Nanobody variants against a bacterial DUF3892 domain-containing protein

The target is a bacterial DUF3892 domain-containing protein: MKATKIKMKPGCGTSNNLLEIDSIYLTGCTEDGFYKKSSVHDYVKANPKSIQVNISPYPYLIDAISTNGEKYVKSSSNNTTNDNLLNLPRE

Starting nanobody, numbered sequentially along the chain: QVQLQESGGGLVQPGGSLRLSCAASGFTSSNATMSWVRQAPGEGREWVSYIFVSSGDAYYARSVKGRFTIARDNVKNTLYLLMDSLKSDDTAVYYCARADPVFFDRKDFDHWGQGTQVTVSS

All structures and binding outcomes here are computed predictions, not measurements.

With F103L and R106K, the binder is predicted to grip the target far worse than the starting design. Both residues sit in CDR3, where Phe103 grazes target Tyr43 and Asn47, and Arg106 grazes target Thr30. The variant has no reliable bound pose, and such light contacts do not show which edit is responsible. The starting design remains the incumbent.

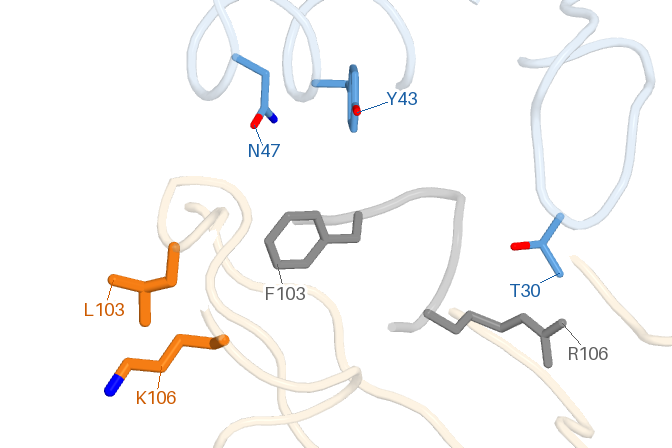
F103L and R106K, overlaid on the incumbent's pose, with old side chains in gray, new ones in orange and target Thr30, Tyr43 and Asn47 in blue. Dashes in these pictures mark polar contacts in a single prediction; the discussion ignores those that don't recur across predictions.

S54G, compared with the incumbent, produces far looser predicted binding. Ser54 in CDR2 hydrogen bonds to target Lys71, and with glycine the binder cannot be placed with confidence. Glycine removes the hydroxyl but also frees the backbone, so the cost may come from a loop that holds its shape less well.

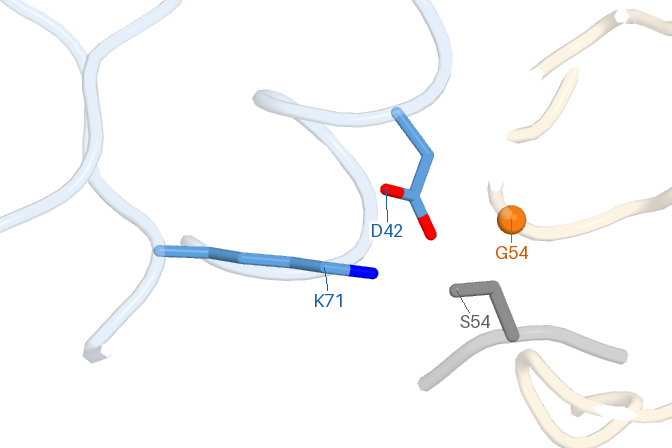
S54G beside target Asp42 and Lys71.

With S55H, the modelled association with the target seems to deteriorate. Ser55 in CDR2 lies lightly against target Ser38, Ser39 and Asp42 on a helix, and against target Lys71. The histidine variant has no dependable pose. An imidazole ring is plausibly too bulky for a position so close to the helix.

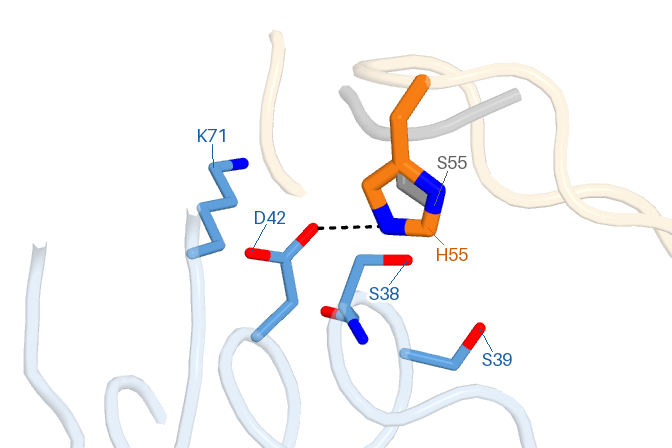
S55H with target Ser38, Ser39, Asp42 and Lys71.

Swapped into the incumbent, N31Q and S55Y severely impair predicted binding. Asn31 in CDR1 only brushes target Asp42 and Ala46, while binder Ser55 lies beside the same helix. The new contacts are uncertain. A second poor result with a ring at position 55 fits the idea of crowding, although the longer amide at 31 could also contribute.

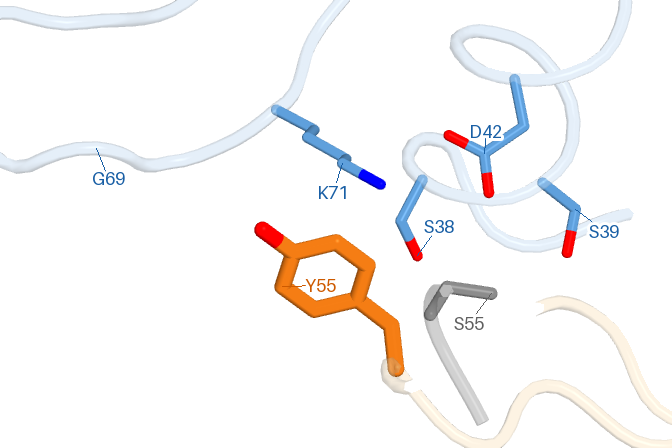
S55Y, overlaid on the incumbent's pose, near target Ser38, Ser39, Asp42 and Lys71.

The binder with D57S and F104T is expected to bind far less avidly than the incumbent. Asp57 in CDR2 rests against target Lys36 and Ser39 and hydrogen bonds to target Ser38 and Ser39, including the latter's backbone. Phe104 in CDR3 nestles among target Met1, Leu26, Tyr35, Ser39 and Tyr43. No trustworthy pose emerges. Serine lacks the carboxylate and threonine is small for a largely hydrophobic pocket, so either edit could account for the drop.

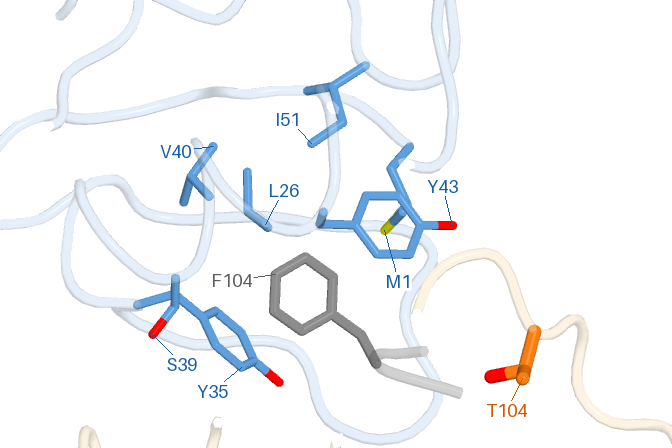
F104T, overlaid on the incumbent's pose, among target residues including Met1, Leu26, Tyr35 and Tyr43.

With N31K and S55N, the binder is predicted to grip the target much worse. Binder Asn31 and Ser55 both touch the target helix lightly around Asp42, and the variant's placement is unresolved. Lysine might in principle pair with that aspartate, but no benefit shows. Both replacements are larger than the originals, so crowding is again possible, though their effects cannot be separated.

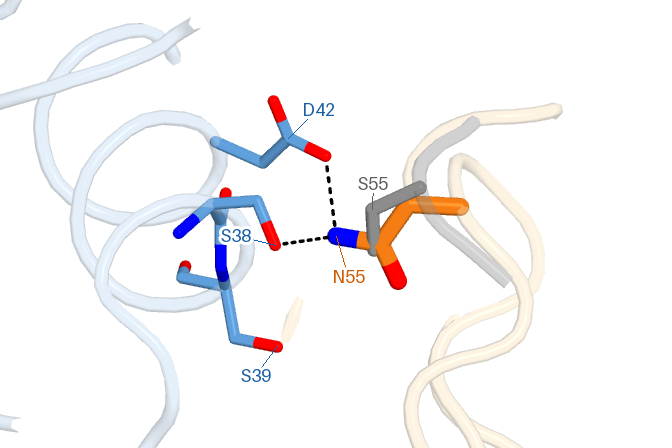
S55N with target Ser38, Ser39 and Asp42.

V102L produces far looser computed binding than the incumbent. Val102 in CDR3 sits against target Asp42, and the leucine variant settles into no clear binding mode. Leucine is still hydrophobic but reaches farther and lacks valine's beta branch, which suggests that shape matters against this helix.

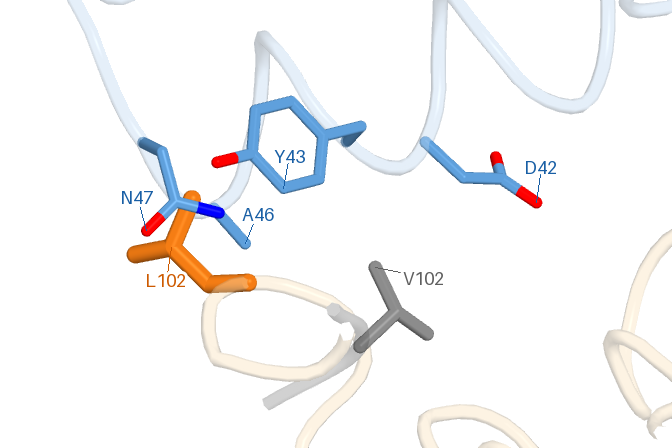
V102L, overlaid on the incumbent's pose, with target Asp42, Tyr43, Ala46 and Asn47.

With S54P, the modelled association seems to deteriorate sharply. The hydroxyl that bonds to target Lys71 is removed, and the bound arrangement becomes uncertain. Proline restricts the backbone where glycine loosens it, so the two results suggest that CDR2 needs ordinary backbone geometry here.

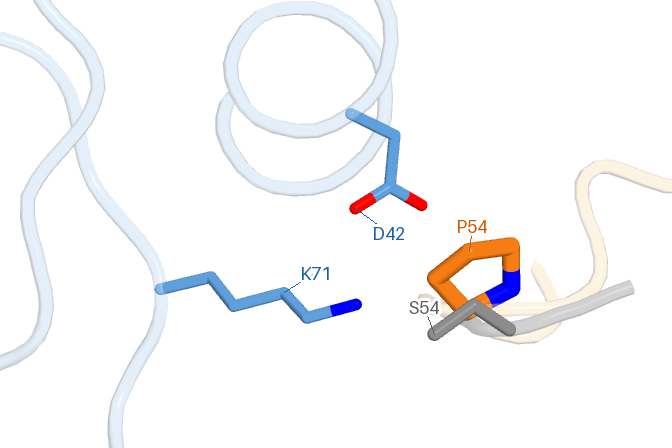
S54P, overlaid on the incumbent's pose, beside target Asp42 and Lys71.

Swapped into the incumbent, F103T boosts predicted binding. Phe103 in CDR3 skims target Tyr43 and Asn47, whereas threonine skims only Tyr43. Elsewhere, binder Phe52 loses its packing with target Asp42, and the backbone of binder Asp105 loses a hydrogen bond to target Thr30. The contacts do not explain the gain, though a small polar residue may suit this edge position better than a little-used ring. This variant becomes the incumbent.

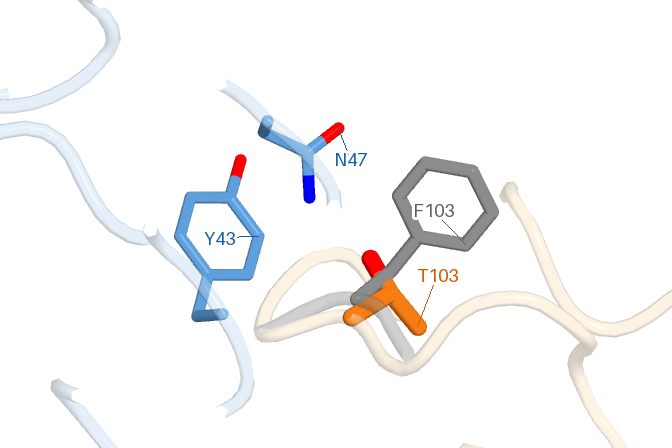
F103T with target Tyr43 and Asn47.

The binder with V102E is expected to bind far less avidly than the incumbent. Binder Val102 now leans on target Asp42 and Tyr43, and the glutamate variant yields no convincing complex. A carboxylate here would probably be repelled by the aspartate and make a poor partner for the aromatic ring. Like leucine, glutamate may also simply be too long.

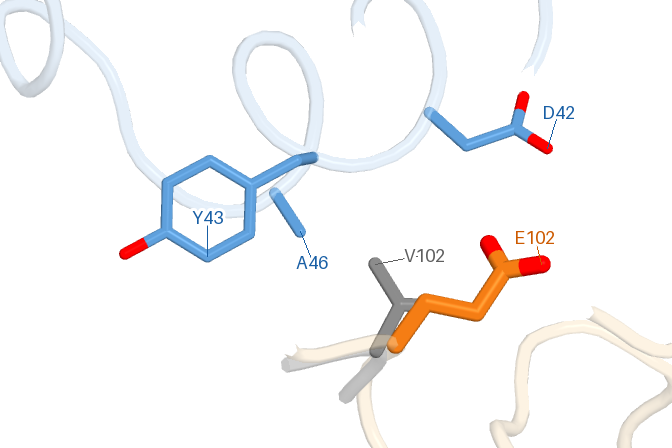
V102E with target Asp42, Tyr43 and Ala46.

With S54A and D105N, the binder is predicted to grip the target better. In CDR2, Ala54 gives up serine's hydrogen bond to target Lys71 and only brushes that residue and target Asp42. In CDR3, Asp105 merely grazes target Thr30, whereas Asn105 hydrogen bonds to its backbone. Binder Asn31 also gains a hydrogen bond to the backbone of target Asp42, binder Phe104 reaches target Val40, and binder Val102 loses its packing with Asp42.

An amide can donate a hydrogen bond where a carboxylate cannot, which may help at position 105, but neither edit is tested alone. The bond to target Lys71 appears dispensable, supporting the idea that glycine and proline at 54 hurt through the backbone. Both edits join F103T in the incumbent.

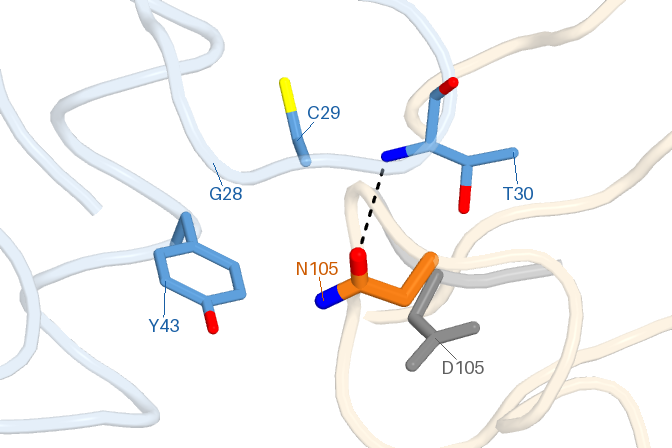
D105N with target Gly28, Cys29, Thr30 and Tyr43.

D57S and T103L, compared with the incumbent, produce far looser predicted binding. Binder Asp57 holds target Ser38 and Ser39 through hydrogen bonds and lies against target Lys36, while binder Thr103 has only a glancing contact with target Tyr43. The variant cannot be positioned reliably. Serine at 57 and leucine at 103 have each appeared in an earlier unfavorable pair, so neither is isolated, although the aspartate has more contacts to lose.

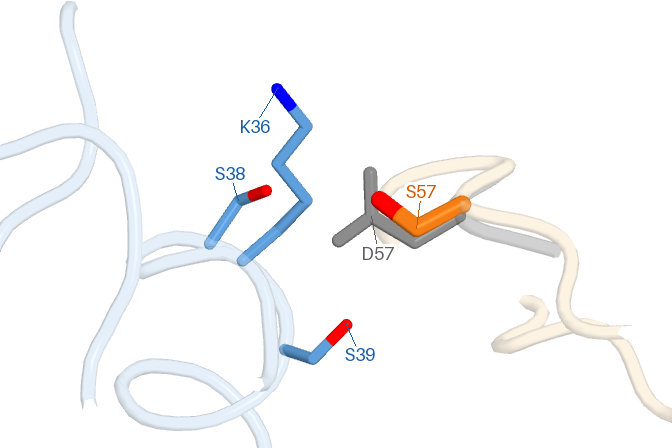
D57S, overlaid on the incumbent's pose, with target Lys36, Ser38 and Ser39.

With F52G and Y59W, the computed association seems to deteriorate greatly. Both positions are in CDR2. Phe52 rests on target Ser39, while Tyr59 lies against target Tyr35 and hydrogen bonds to target Ser39 and the backbone of target Lys36. The variant's contacts are unresolved. Glycine removes a whole ring, and tryptophan replaces the phenol with a larger ring system that has no hydroxyl, so either could unsettle this face of the loop.

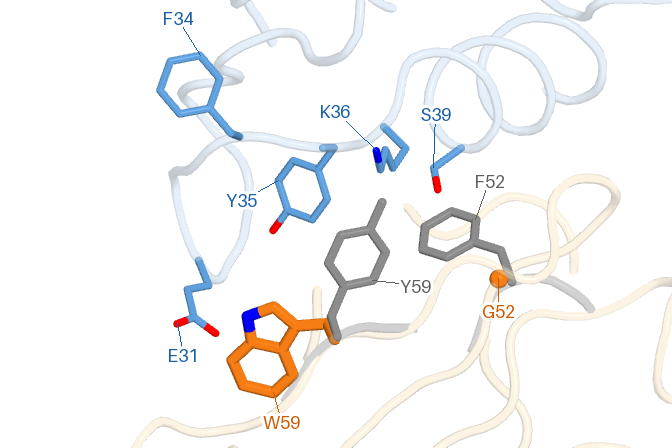
Y59W and F52G, overlaid on the incumbent's pose, with target Glu31, Phe34, Tyr35, Lys36 and Ser39.

Swapped into the incumbent, D57N and F104L strongly impair modelled binding. Binder Asn57 keeps aspartate's packing with target Lys36 and its hydrogen bonds to target Ser38 and Ser39, but not the bond to the Ser39 backbone. Binder Leu104 still meets target Met1, Tyr35 and Tyr43 and adds backbone hydrogen bonds to target Thr30, yet it loses phenylalanine's contacts with target Leu26, Cys29 and Val40.

Binder Trp47, Val102 and Asn105 gain contacts, while binder Asn31 and Ser55 lose their hydrogen bonds to target Asp42 and Ser55 stops packing against target Ser38. A less completely filled pocket and a weaker hold on the helix are both plausible causes, and the paired edits leave the choice open.

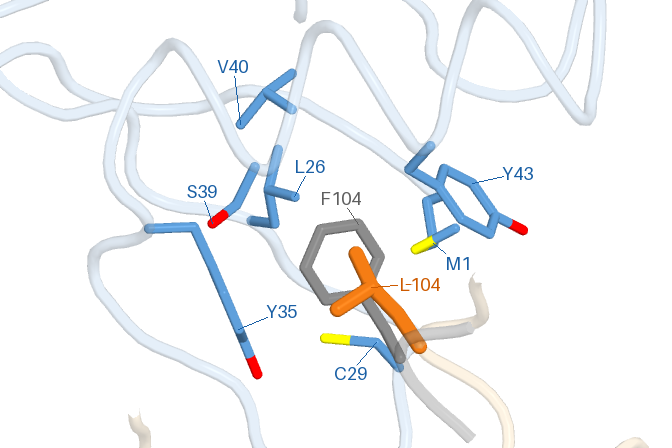
F104L among target Met1, Leu26, Cys29, Tyr35, Ser39, Val40 and Tyr43.

The binder with D57I is expected to bind less avidly than the incumbent. Isoleucine still lies against target Lys36, but its hydrocarbon side chain makes none of aspartate's hydrogen bonds to target Ser38 and Ser39. Binder Asn31 and Ser55 again lose their bonds to target Asp42, and added contacts from binder Val102 and Phe104 do not compensate. This single edit suggests that position 57 contributes polar bonding that packing alone cannot replace.

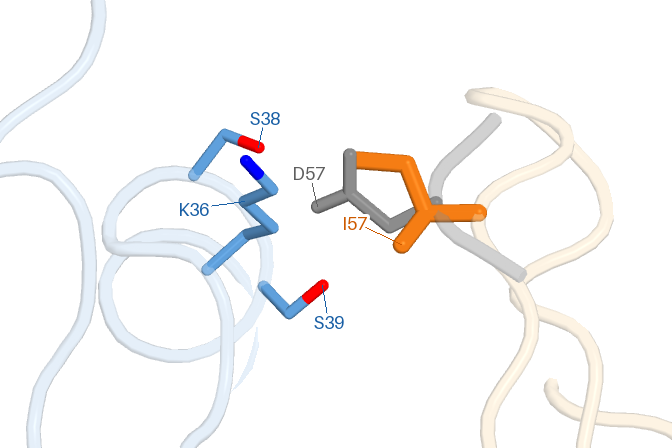
D57I with target Lys36, Ser38 and Ser39.

With F109Y, the binder is predicted to grip the target better. Position 109 is in CDR3, and neither phenylalanine nor tyrosine there makes a persistent contact with the target. Elsewhere, binder Phe104 gains packing against target Ser39. Direct contacts do not explain the result, but the added hydroxyl may influence how CDR3 presents its other residues. The edit is carried into the incumbent.

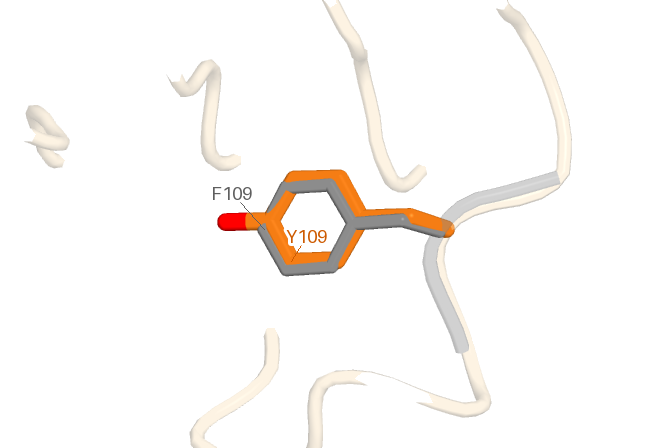
F109Y, with no target residue close enough to be drawn.

Y59N, compared with the incumbent, produces much looser computed binding. Binder Tyr59 lies against target Tyr35 and Ser39 and hydrogen bonds to Ser39 and the backbone of target Lys36, whereas Asn59 keeps no lasting contact. Nearby, binder Asp57 loses its bond to the Ser39 backbone, and binder Ser55 trades its contacts with target Ser38 and Asp42 for a hydrogen bond to Ser39. Asparagine is polar but probably too short to span the gap, and the disturbance appears to spread along CDR2.

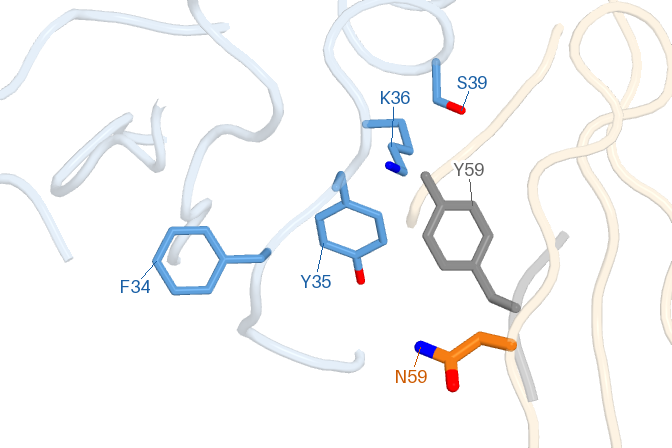
Y59N with target Phe34, Tyr35, Lys36 and Ser39.

With Y59S, the modelled association seems to deteriorate severely. The tyrosine that links the target strand at Tyr35 and Lys36 to the helix at Ser39 is gone, and no dependable pose remains. Serine keeps a hydroxyl but holds it close to the backbone. Together with the asparagine result, this suggests that the position needs the ring's reach and packing surface as well as a polar group.

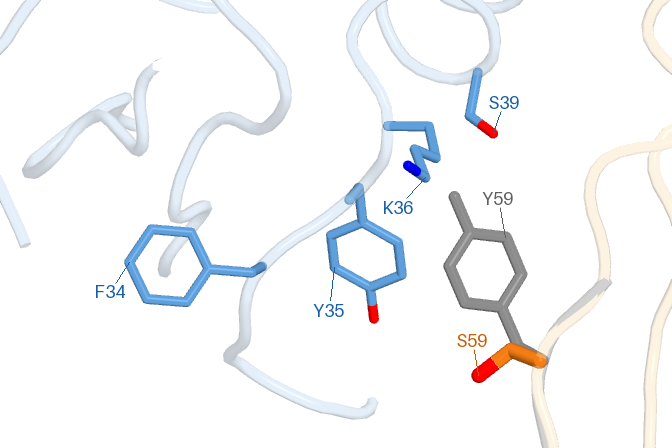
Y59S, overlaid on the incumbent's pose, with target Phe34, Tyr35, Lys36 and Ser39.

The best design overall carries S54A, F103T, D105N and F109Y. It is predicted to bind far better than the starting design, and its interface is modelled with confidence.

Final nanobody: QVQLQESGGGLVQPGGSLRLSCAASGFTSSNATMSWVRQAPGEGREWVSYIFVASGDAYYARSVKGRFTIARDNVKNTLYLLMDSLKSDDTAVYYCARADPVTFNRKDYDHWGQGTQVTVSS

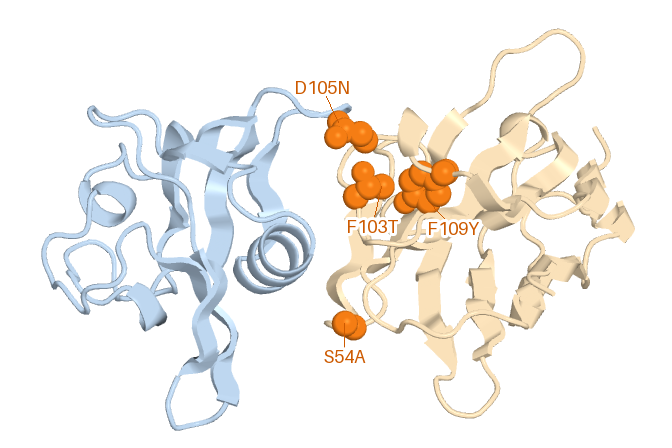
The whole final complex, with the target in pale blue, the binder in pale orange and the side chains that differ from the start as orange spheres.

The predictions favor a binder that holds the target helix from Ser38 to Ala46 and the neighboring strand with both CDR2 and CDR3. In CDR2, they favor aspartate at 57 to hydrogen bond with target Ser38 and Ser39, and tyrosine at 59 to reach target Tyr35, Lys36 and Ser39. In CDR3, Phe104 fills the pocket lined by target Met1, Leu26, Tyr35, Ser39, Val40 and Tyr43, and a compact valine at 102 fits against Tyr43. The case for phenylalanine at 104, and at 52 against target Ser39, rests on contacts and paired edits only.

Around this core, binder Asn31 and the backbone of a small Ser55 bond to target Asp42, binder Pro101 rests on target Ala46, and binder Arg106 contacts target Thr30 and forms a salt bridge with target Glu31. The predictions also favor threonine at the lightly engaged position 103, alanine at 54 together with asparagine at 105, and tyrosine at 109, away from the target. They disfavor glycine or proline at 54, bulk at 55, a hydrophobic replacement at 57, short side chains at 59, and longer or acidic ones at 102.